# Substitutions in a minibinder against DinB

An arginine in a target loop stands out at this site on the damage-inducible protein DinB from Bacillales: side chains from two helices of the starting 64-residue minibinder gather around it. Nearby lie strand residues, including a second arginine, and a largely nonpolar helical surface.

Target sequence: MIRPLFTYNWQVRDEWLTWCDELTHEELVKKRHGGMQSFLHTLYHVVYCEHIWVSQLLGREIHVQPMEEVTSLDEVRSFADSTRLLTEEWFARQEEFQQAILDLRGRTFSHAKVMIHIATHEVHHIGQLSVWAREIGRVPVNCDLLPRDVGI

Starting binder: NRRRNFSAEDEKLLDRFDRLAKRAARSGSKALKKEIVELMEKLVDENSPATANELLGIYHLYIN

Predicted starting complex, target first:
């Protein structure tokens, strides 16, 4: 069951985006240790990785903005919205992809493994946001899965 | 078709980038990883969509 992992990640991501609305722009973009160095770029990066990998699985052209050109949460939200449409397409077609393989320069991965990679990669990066939140004296988003409705 | 439709020039580019990204990942070097990100962004802009997609796949396989 792969979809519950994405439902979880999307809920937590949306909560972190809302949480970041209360930051000043300086706090949002400030270069910090770890992750992609800022709240803004870390949130962009997790969407970027979802976009890239799902596009590869669907055989779609990738249209992404370099991270250094991203300056606002609204850009991240817009990119997350468009990316979610691609990921929902993969789920709508997942029976078709049950035995599908991604071949990347002779390295092969099941679609299922790539989808699980996307999900776990985001969890790993999102954990950094909680560390930075505490360092600036704020209460982080609660990222526990068990109390959430993720469709299981 | 889409999977193996690269020119000889693009095959060389992709193989070179793959080797460099793999080396950067193995080394743990922040400087090499920064160089790979900058190289990837430049090459994505300069190449066909098919080659750019492959470059992005290689990059994300090795560099998180």
């Amino acid at each position: 069951m792969i979809r519950p992992l994405f439902t979880y990640n999307w809920q937590v991501r949306d909560e972190w985006l809302t949480w970041c609305d209360e930051l000043t722009h300086e706090e949002l973009v400030k270069k910090r240790h770890g992750g992609m160095q800022s709240f803004l770029h870390t949130l962009y990066h997790v969407v970027y990785c979802e976009h890239i990998w799902v596009s590869q699985l669907l055989g779609r052209e990738i249209h992404v903005q370099p991270m250094e050109e991203v300056t606002s949460l609204d850009e991240v939200r817009s990119f997350a919205d468009s990316t979610r449409l691609l990921t929902e397409e993969w789920f709508a077609r997942q029976e078709e992809f049950q035995q599908a393989i991604l071949d990347l320069r002779g390295r092969t991965f099941s679609h299922a493994k790539v989808m699980i990679h996307i999900a776990t990669h985001e969890v790993h990066h999102i954990g950094q946001l909680s560390v930075w939140a505490r360092e600036i004296g704020r209460v982080p988003v609660n990222c526990d899965l068990l109390p959430r409705d993720v469709g299981i | 078709n889409r999977r193996r439709n690269f020119s000889a020039e693009d095959e060389k580019l992709l193989d070179r980038f793959d080797r460099l990204a793999k080396r950067a990942a193995r080394s743990g070097s922040k400087a090499l990883k920064k160089e790979i990100v900058e190289l990837m962004e430049k090459l994505v802009d300069e190449n066909s969509p098919a080659t750019a997609n492959e470059l992005l796949g290689i990059y994300h396989l090795y560099i998180n």

The loop arginine is target Arg105, and its neighbour is Arg107. Each trial modifies the parent, meaning the best design so far. All structures are predicted, and every outcome comes from a computed interface score that no experiment has confirmed.

## Trial 1: Glu54Lys and Leu56Phe

In binder helix 3, Glu54 rests against target Leu104 and Arg105, and Leu56 against Ile52 and Ile62. Substituting lysine and phenylalanine is predicted to destabilize the complex, so the parent stays. No reliable pose emerges. Lysine may be repelled by Arg105, but the two effects cannot be separated.

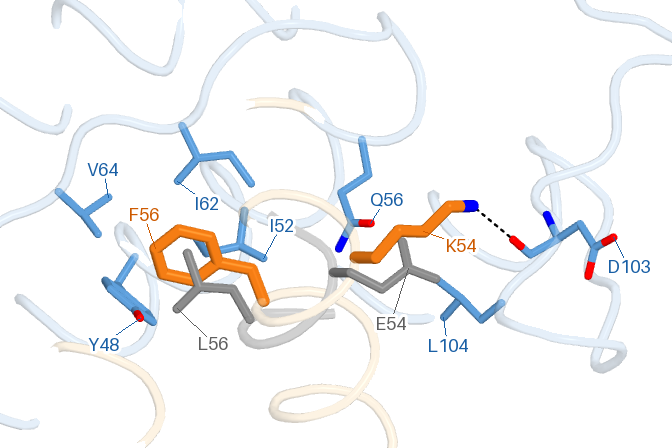
Glu54Lys and Leu56Phe near target Ile52, Ile62 and Leu104, with old side chains gray, new ones orange and target residues blue. These views use one predicted model apiece and draw its polar contacts as dashes; the discussion ignores those that don't recur across predictions.

## Trial 2: Ala52Lys

Binder Ala52, in helix 3, has no consistent target contact. Lysine is predicted to be harmless, but is not kept. It forms a hydrogen bond to the backbone of target Ile62, whose benefit may be offset by restraining a flexible side chain.

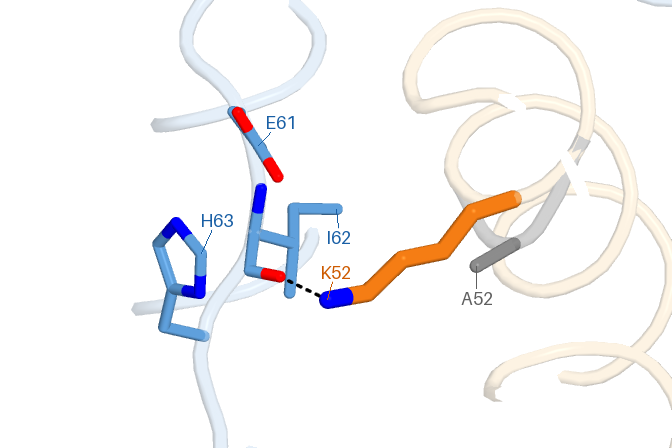
Ala52Lys beside target Glu61, Ile62 and His63.

## Trial 3: Asn64Gly

The binder's terminal Asn64 lies against target His121. Glycine leaves the score about level, and the parent stays. A backbone hydrogen bond to target His45 replaces the old contact, and binder Glu41 meets target Pro66, suggesting an even trade.

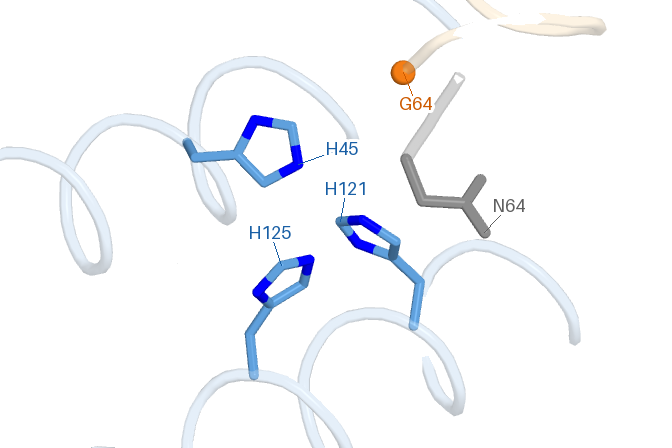
Asn64Gly with target His45, His121 and His125.

## Trial 4: Asp18Gln and Leu61Trp

Asp18 in binder helix 1 forms a salt bridge with target Arg107, while Leu61 in helix 3 touches Leu104, Arg107 and Phe109. With glutamine and tryptophan the modelled interaction gets weaker, and both are dropped. The variant cannot be placed with confidence. The lost charge, the bulky indole or both could be responsible.

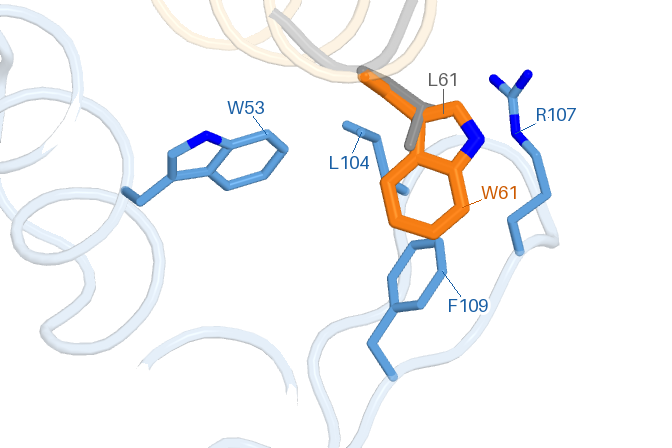
Leu61Trp laid onto the parent's pose, among target Trp53, Leu104, Arg107 and Phe109.

## Trial 5: Glu41Arg

Glu41, in binder helix 2, only grazes target Pro66 and Met67. Reversing its charge makes little predicted difference and is not carried forward. Arginine gains a salt bridge with target Glu68, perhaps worth little because water competes for both charges.

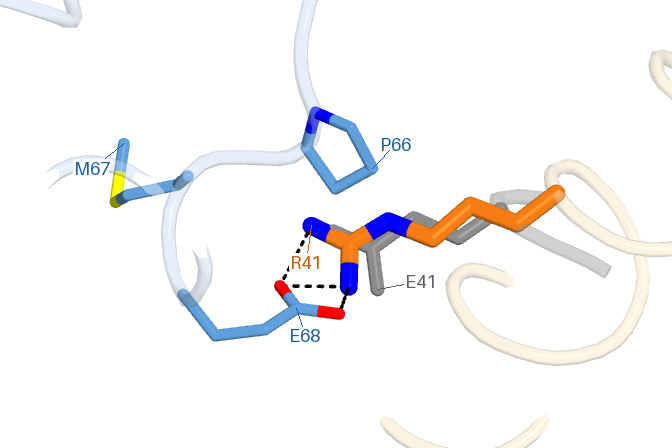
Glu41Arg near target Pro66, Met67 and Glu68.

## Trial 6: Arg2Asp

Arg2, in the binder's opening loop, has no steady partner on the target. Aspartate is neutral by the score, so arginine remains. The new residue finds no partner either, which probably explains the indifference.

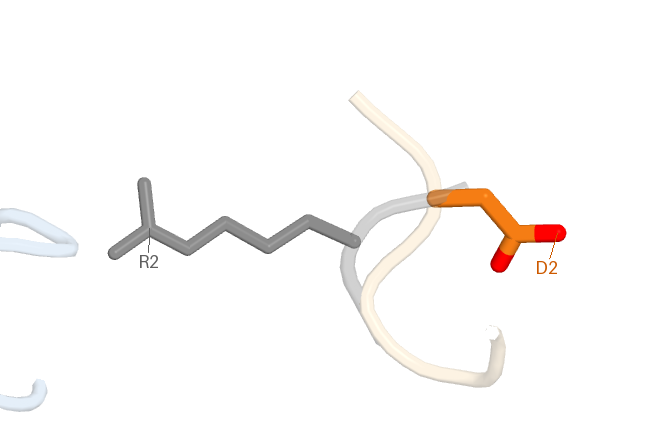
Arg2Asp with the parent laid onto the new pose and no target residue close enough to draw.

## Trial 7: Ile58Leu

Binder Ile58, in helix 3, leans on target Arg105. Its isomer leucine scores about the same and is not adopted. Leucine preserves that contact, which apparently suffices, although binder Leu61 loses its packing with target Leu104, as does binder Tyr62 with Arg107.

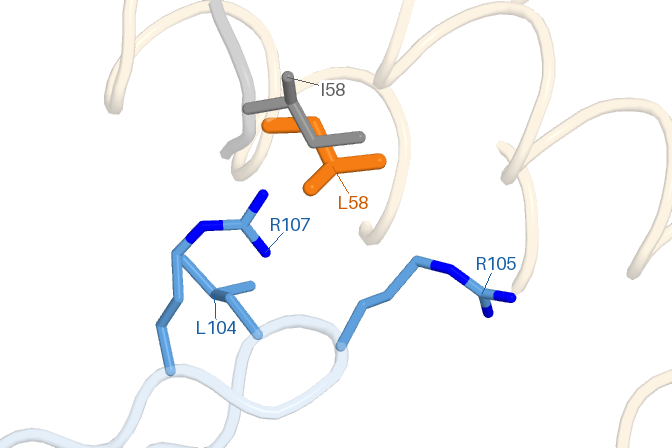
Ile58Leu with target Leu104, Arg105 and Arg107.

## Trial 8: His60Met and Leu61Phe

In binder helix 3, His60 contacts target Tyr48, Ile52 and Trp53, while Leu61 contacts Leu104, Arg107 and Phe109. Methionine and phenylalanine together are predicted to stabilize the complex greatly, and this variant becomes the parent.

Met60 settles against target Cys49, Ile52 and Trp53, Phe61 keeps leucine's partners, and binder Glu41 gains contact with target Pro66. Flexible, nonpolar methionine may suit this hydrophobic patch better than polar histidine, while an aromatic ring offers Arg107 and Phe109 a broader face. Neither substitution is tested alone, so the credit belongs to the pair.

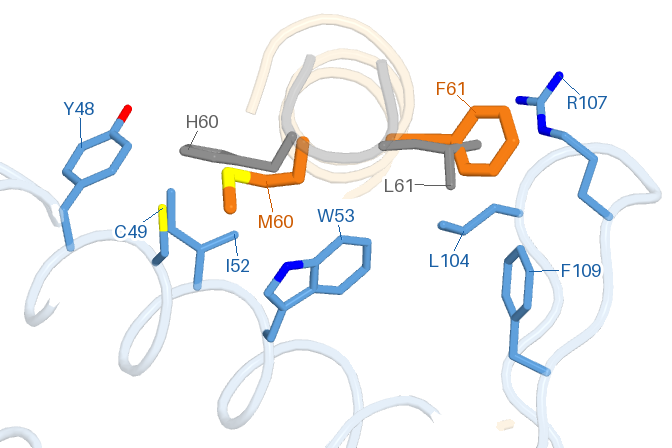
His60Met and Leu61Phe among target Cys49, Ile52, Trp53, Arg107 and Phe109.

## Trial 9: Arg3Trp and Glu54Tyr

Binder Arg3, in the opening loop, forms a salt bridge with target Asp103 and a hydrogen bond to its backbone. It also touches the like-charged Arg105, against which binder Glu54 rests. The doubly aromatic variant is far inferior by the score and is discarded. Its pose is uncertain, but removing complementary charges or crowding the target loop could account for the loss.

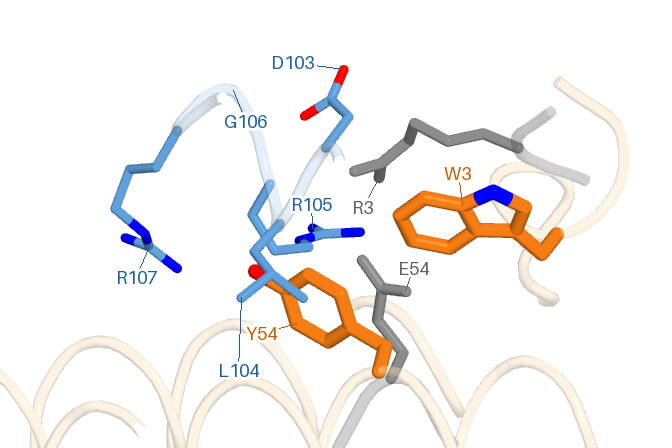
Arg3Trp and Glu54Tyr laid onto the parent's pose, near target Asp103, Arg105 and Arg107.

## Trial 10: Tyr62Trp

Tyr62, late in binder helix 3, lies against target Arg107 and hydrogen-bonds to it. Tryptophan is predicted to be helpful and joins the parent. It keeps the packing without the hydrogen bond, while binder Asn64 now touches and hydrogen-bonds to target His45. The larger ring may be a better partner for arginine's flat, charged group, though the gain at the terminus could also contribute.

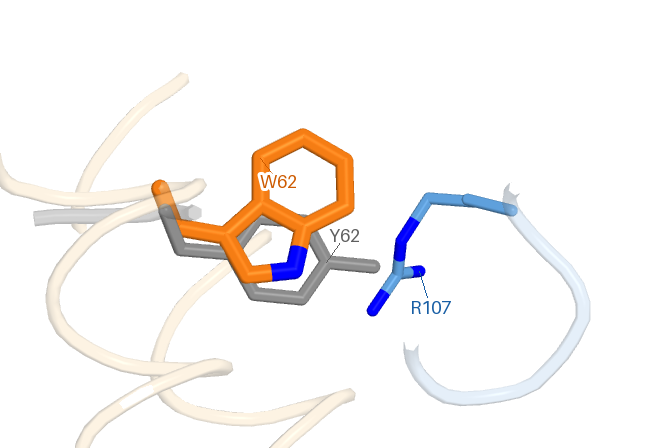
Tyr62Trp beside target Arg107.

## Trial 11: Leu14Tyr

Leu14, in binder helix 1, sits against target Arg105. Tyrosine is predicted to be very harmful, so leucine stays. With no dependable pose, the cause is conjectural: a longer, rigid ring may not fit among the side chains surrounding the arginine.

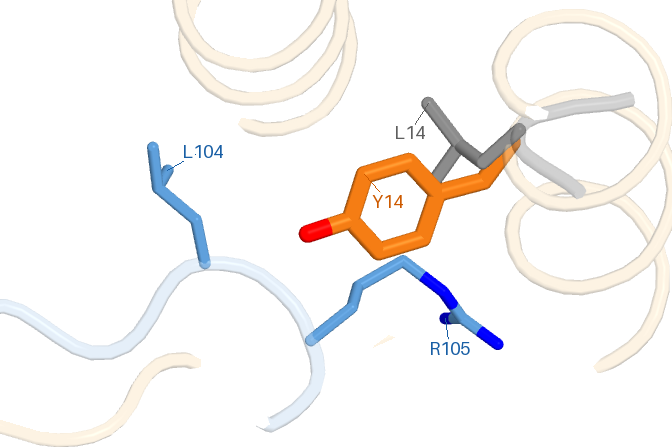
Leu14Tyr near target Leu104 and Arg105.

## Trial 12: Arg2His

Binder Arg2 still lacks a lasting target contact. With histidine the modelled interaction is essentially unchanged, and the parent stays. Like aspartate, histidine engages nothing steadily, consistent with a peripheral position.

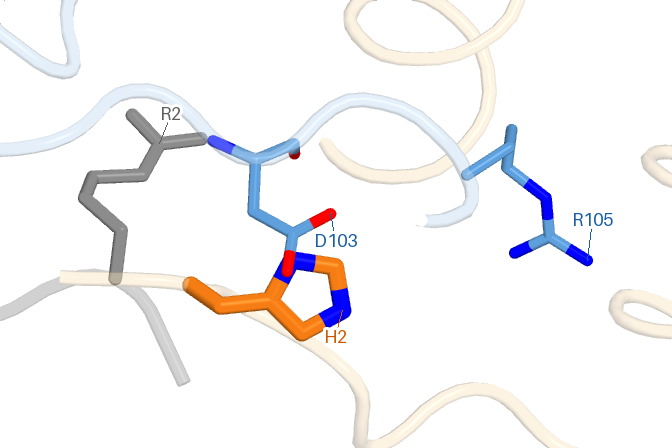
Arg2His with the parent laid onto the new pose, near target Asp103 and Arg105.

## Trial 13: Glu11Phe

Glu11, in binder helix 1, forms a salt bridge with target Arg105. Phenylalanine is inferior by the score and is rejected. The ring makes no stable contact, binder Leu14 and Glu54 lose their packing with Arg105, and binder Met60 loses a contact it has with target Tyr48 in this parent. The salt bridge may therefore help position the arginine for its other partners.

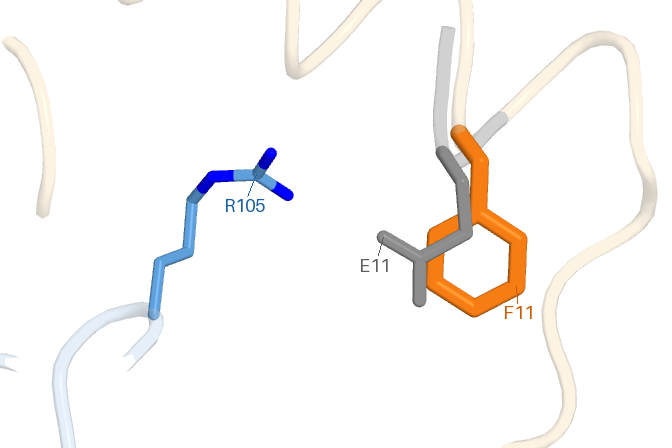
Glu11Phe beside target Arg105.

## Trial 14: Gly57Met and Trp62Glu

In binder helix 3, Gly57 just brushes target Trp53, Gln56 and Leu104, and Trp62 lies against Arg107. Methionine and glutamate are predicted to destabilize the complex severely, and neither is kept.

Met57 contacts glycine's neighbours more fully, and Glu62 forms a salt bridge with Arg107. However, binder Asn53 loses its backbone hydrogen bond to target Gln56, and binder Lys22 comes near the like-charged Arg107. Methionine may wedge the helix away, or the salt bridge may be a poor exchange for aromatic packing.

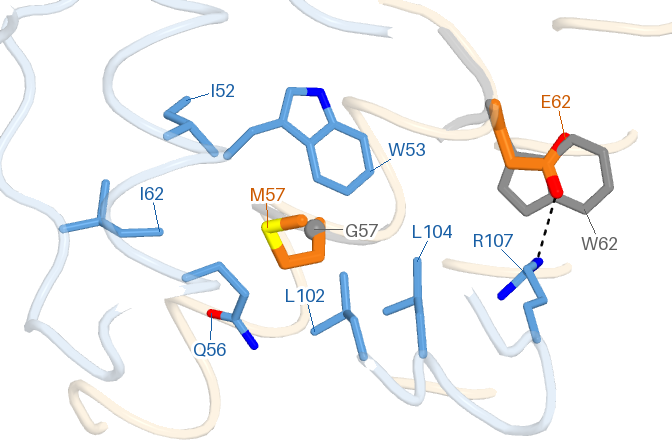
Gly57Met and Trp62Glu with target Trp53, Gln56, Leu104 and Arg107.

## Trial 15: Leu56Tyr

Binder Leu56 touches target Ile52 and Ile62 from helix 3. With tyrosine the modelled interaction gets stronger, making this the new parent. The ring keeps both partners and reaches target Val64, although binder Met60 loses contact with target Tyr48. Wider nonpolar coverage is the likely benefit. This hints that lysine caused the loss in trial 1, but phenylalanine is never tested alone here.

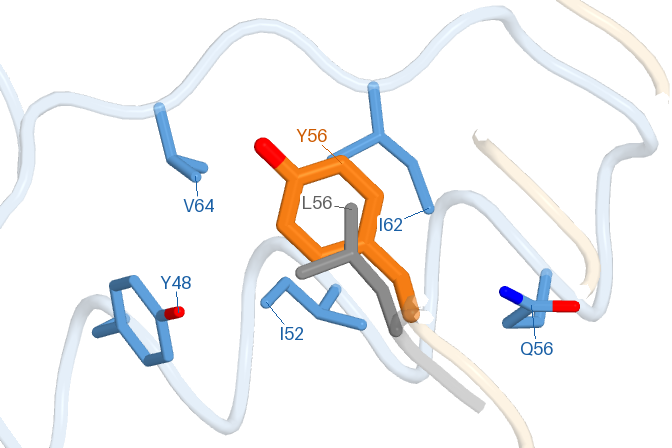
Leu56Tyr among target Ile52, Ile62 and Val64.

## Trial 16: Glu41Gln

Binder Glu41 now rests on target Pro66. Glutamine is equivalent by the score and is not retained. It makes the same contact, which suggests, together with the arginine variant, that charge matters little here.

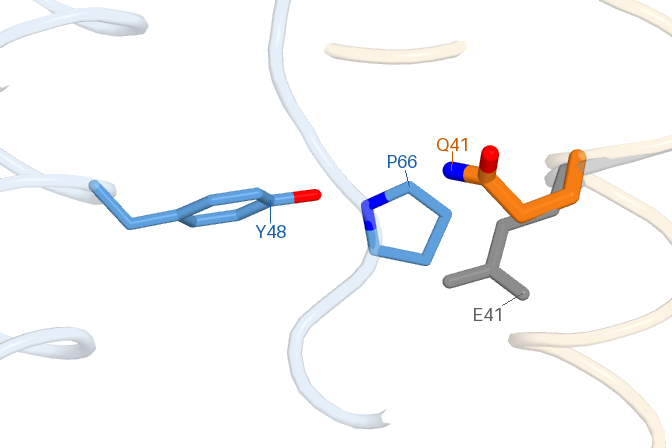
Glu41Gln near target Tyr48 and Pro66.

## Trial 17: Arg2Met

Methionine replaces binder Arg2, which remains without a regular target partner. The substitution is predicted to be harmless, and the parent stays. Methionine reaches target Gly59 and Glu61, but such contacts from a presumably mobile loop seem to add little.

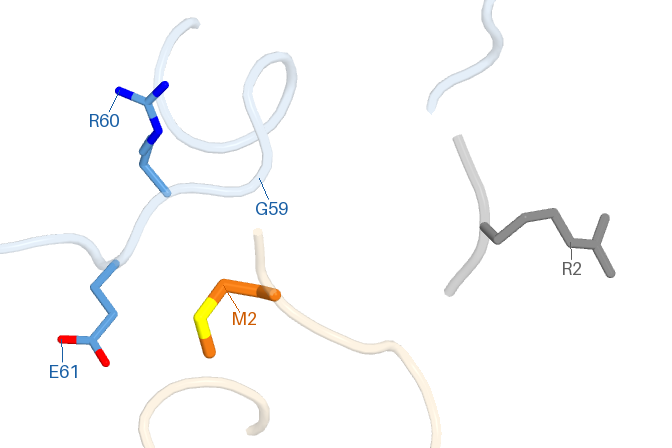
Arg2Met with the parent laid onto the new pose, beside target Gly59, Arg60 and Glu61.

## The resulting design

The best design comes from trial 15 and carries His60Met, Leu61Phe, Tyr62Trp and Leu56Tyr. It is far superior to the start by the score, and its interface is predicted with confidence.

Final binder: NRRRNFSAEDEKLLDRFDRLAKRAARSGSKALKKEIVELMEKLVDENSPATANELYGIYMFWIN

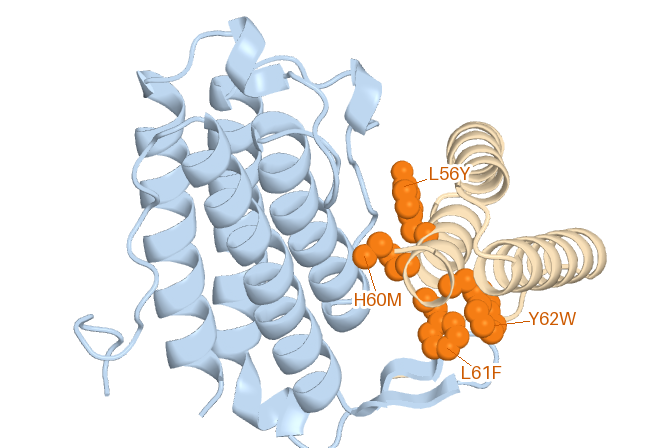
The final complex, with the target pale blue, the binder pale orange and side chains that differ from the start as orange spheres.

## What DinB wants from a binder

The predictions favor nonpolar and aromatic side chains along binder helix 3. Tyr56 spans target Ile52, Ile62 and Val64, and Trp62 lies against Arg107. Met60 and Phe61 are favored as a pair, the first against target Cys49, Ile52 and Trp53, the second against Arg107 and Phe109. Binder Asn53 adds hydrogen bonds to target Gln56 and the backbone of Arg60 and Ile62.

Around target Arg105, the favored design keeps acidic and aliphatic residues: binder Glu11 and Asp15 supply salt bridges, while Leu14, Glu54 and Ile58 supply packing. Binder Asp18 pairs with target Arg107, and binder Arg3 with target Asp103, though neither is tested alone. Binder positions 2, 41, 52, 58 and 64 tolerate the substitutions tried without gain.

The predictions argue against aromatic replacements around Arg105, directly at positions 11 and 14 and jointly at 3 and 54. They also disfavor Glu54Lys with Leu56Phe, Asp18Gln with Leu61Trp, and Gly57Met with Trp62Glu. Overall, they favor broadening the existing packing of helix 3 while preserving the charged network around the target's arginines.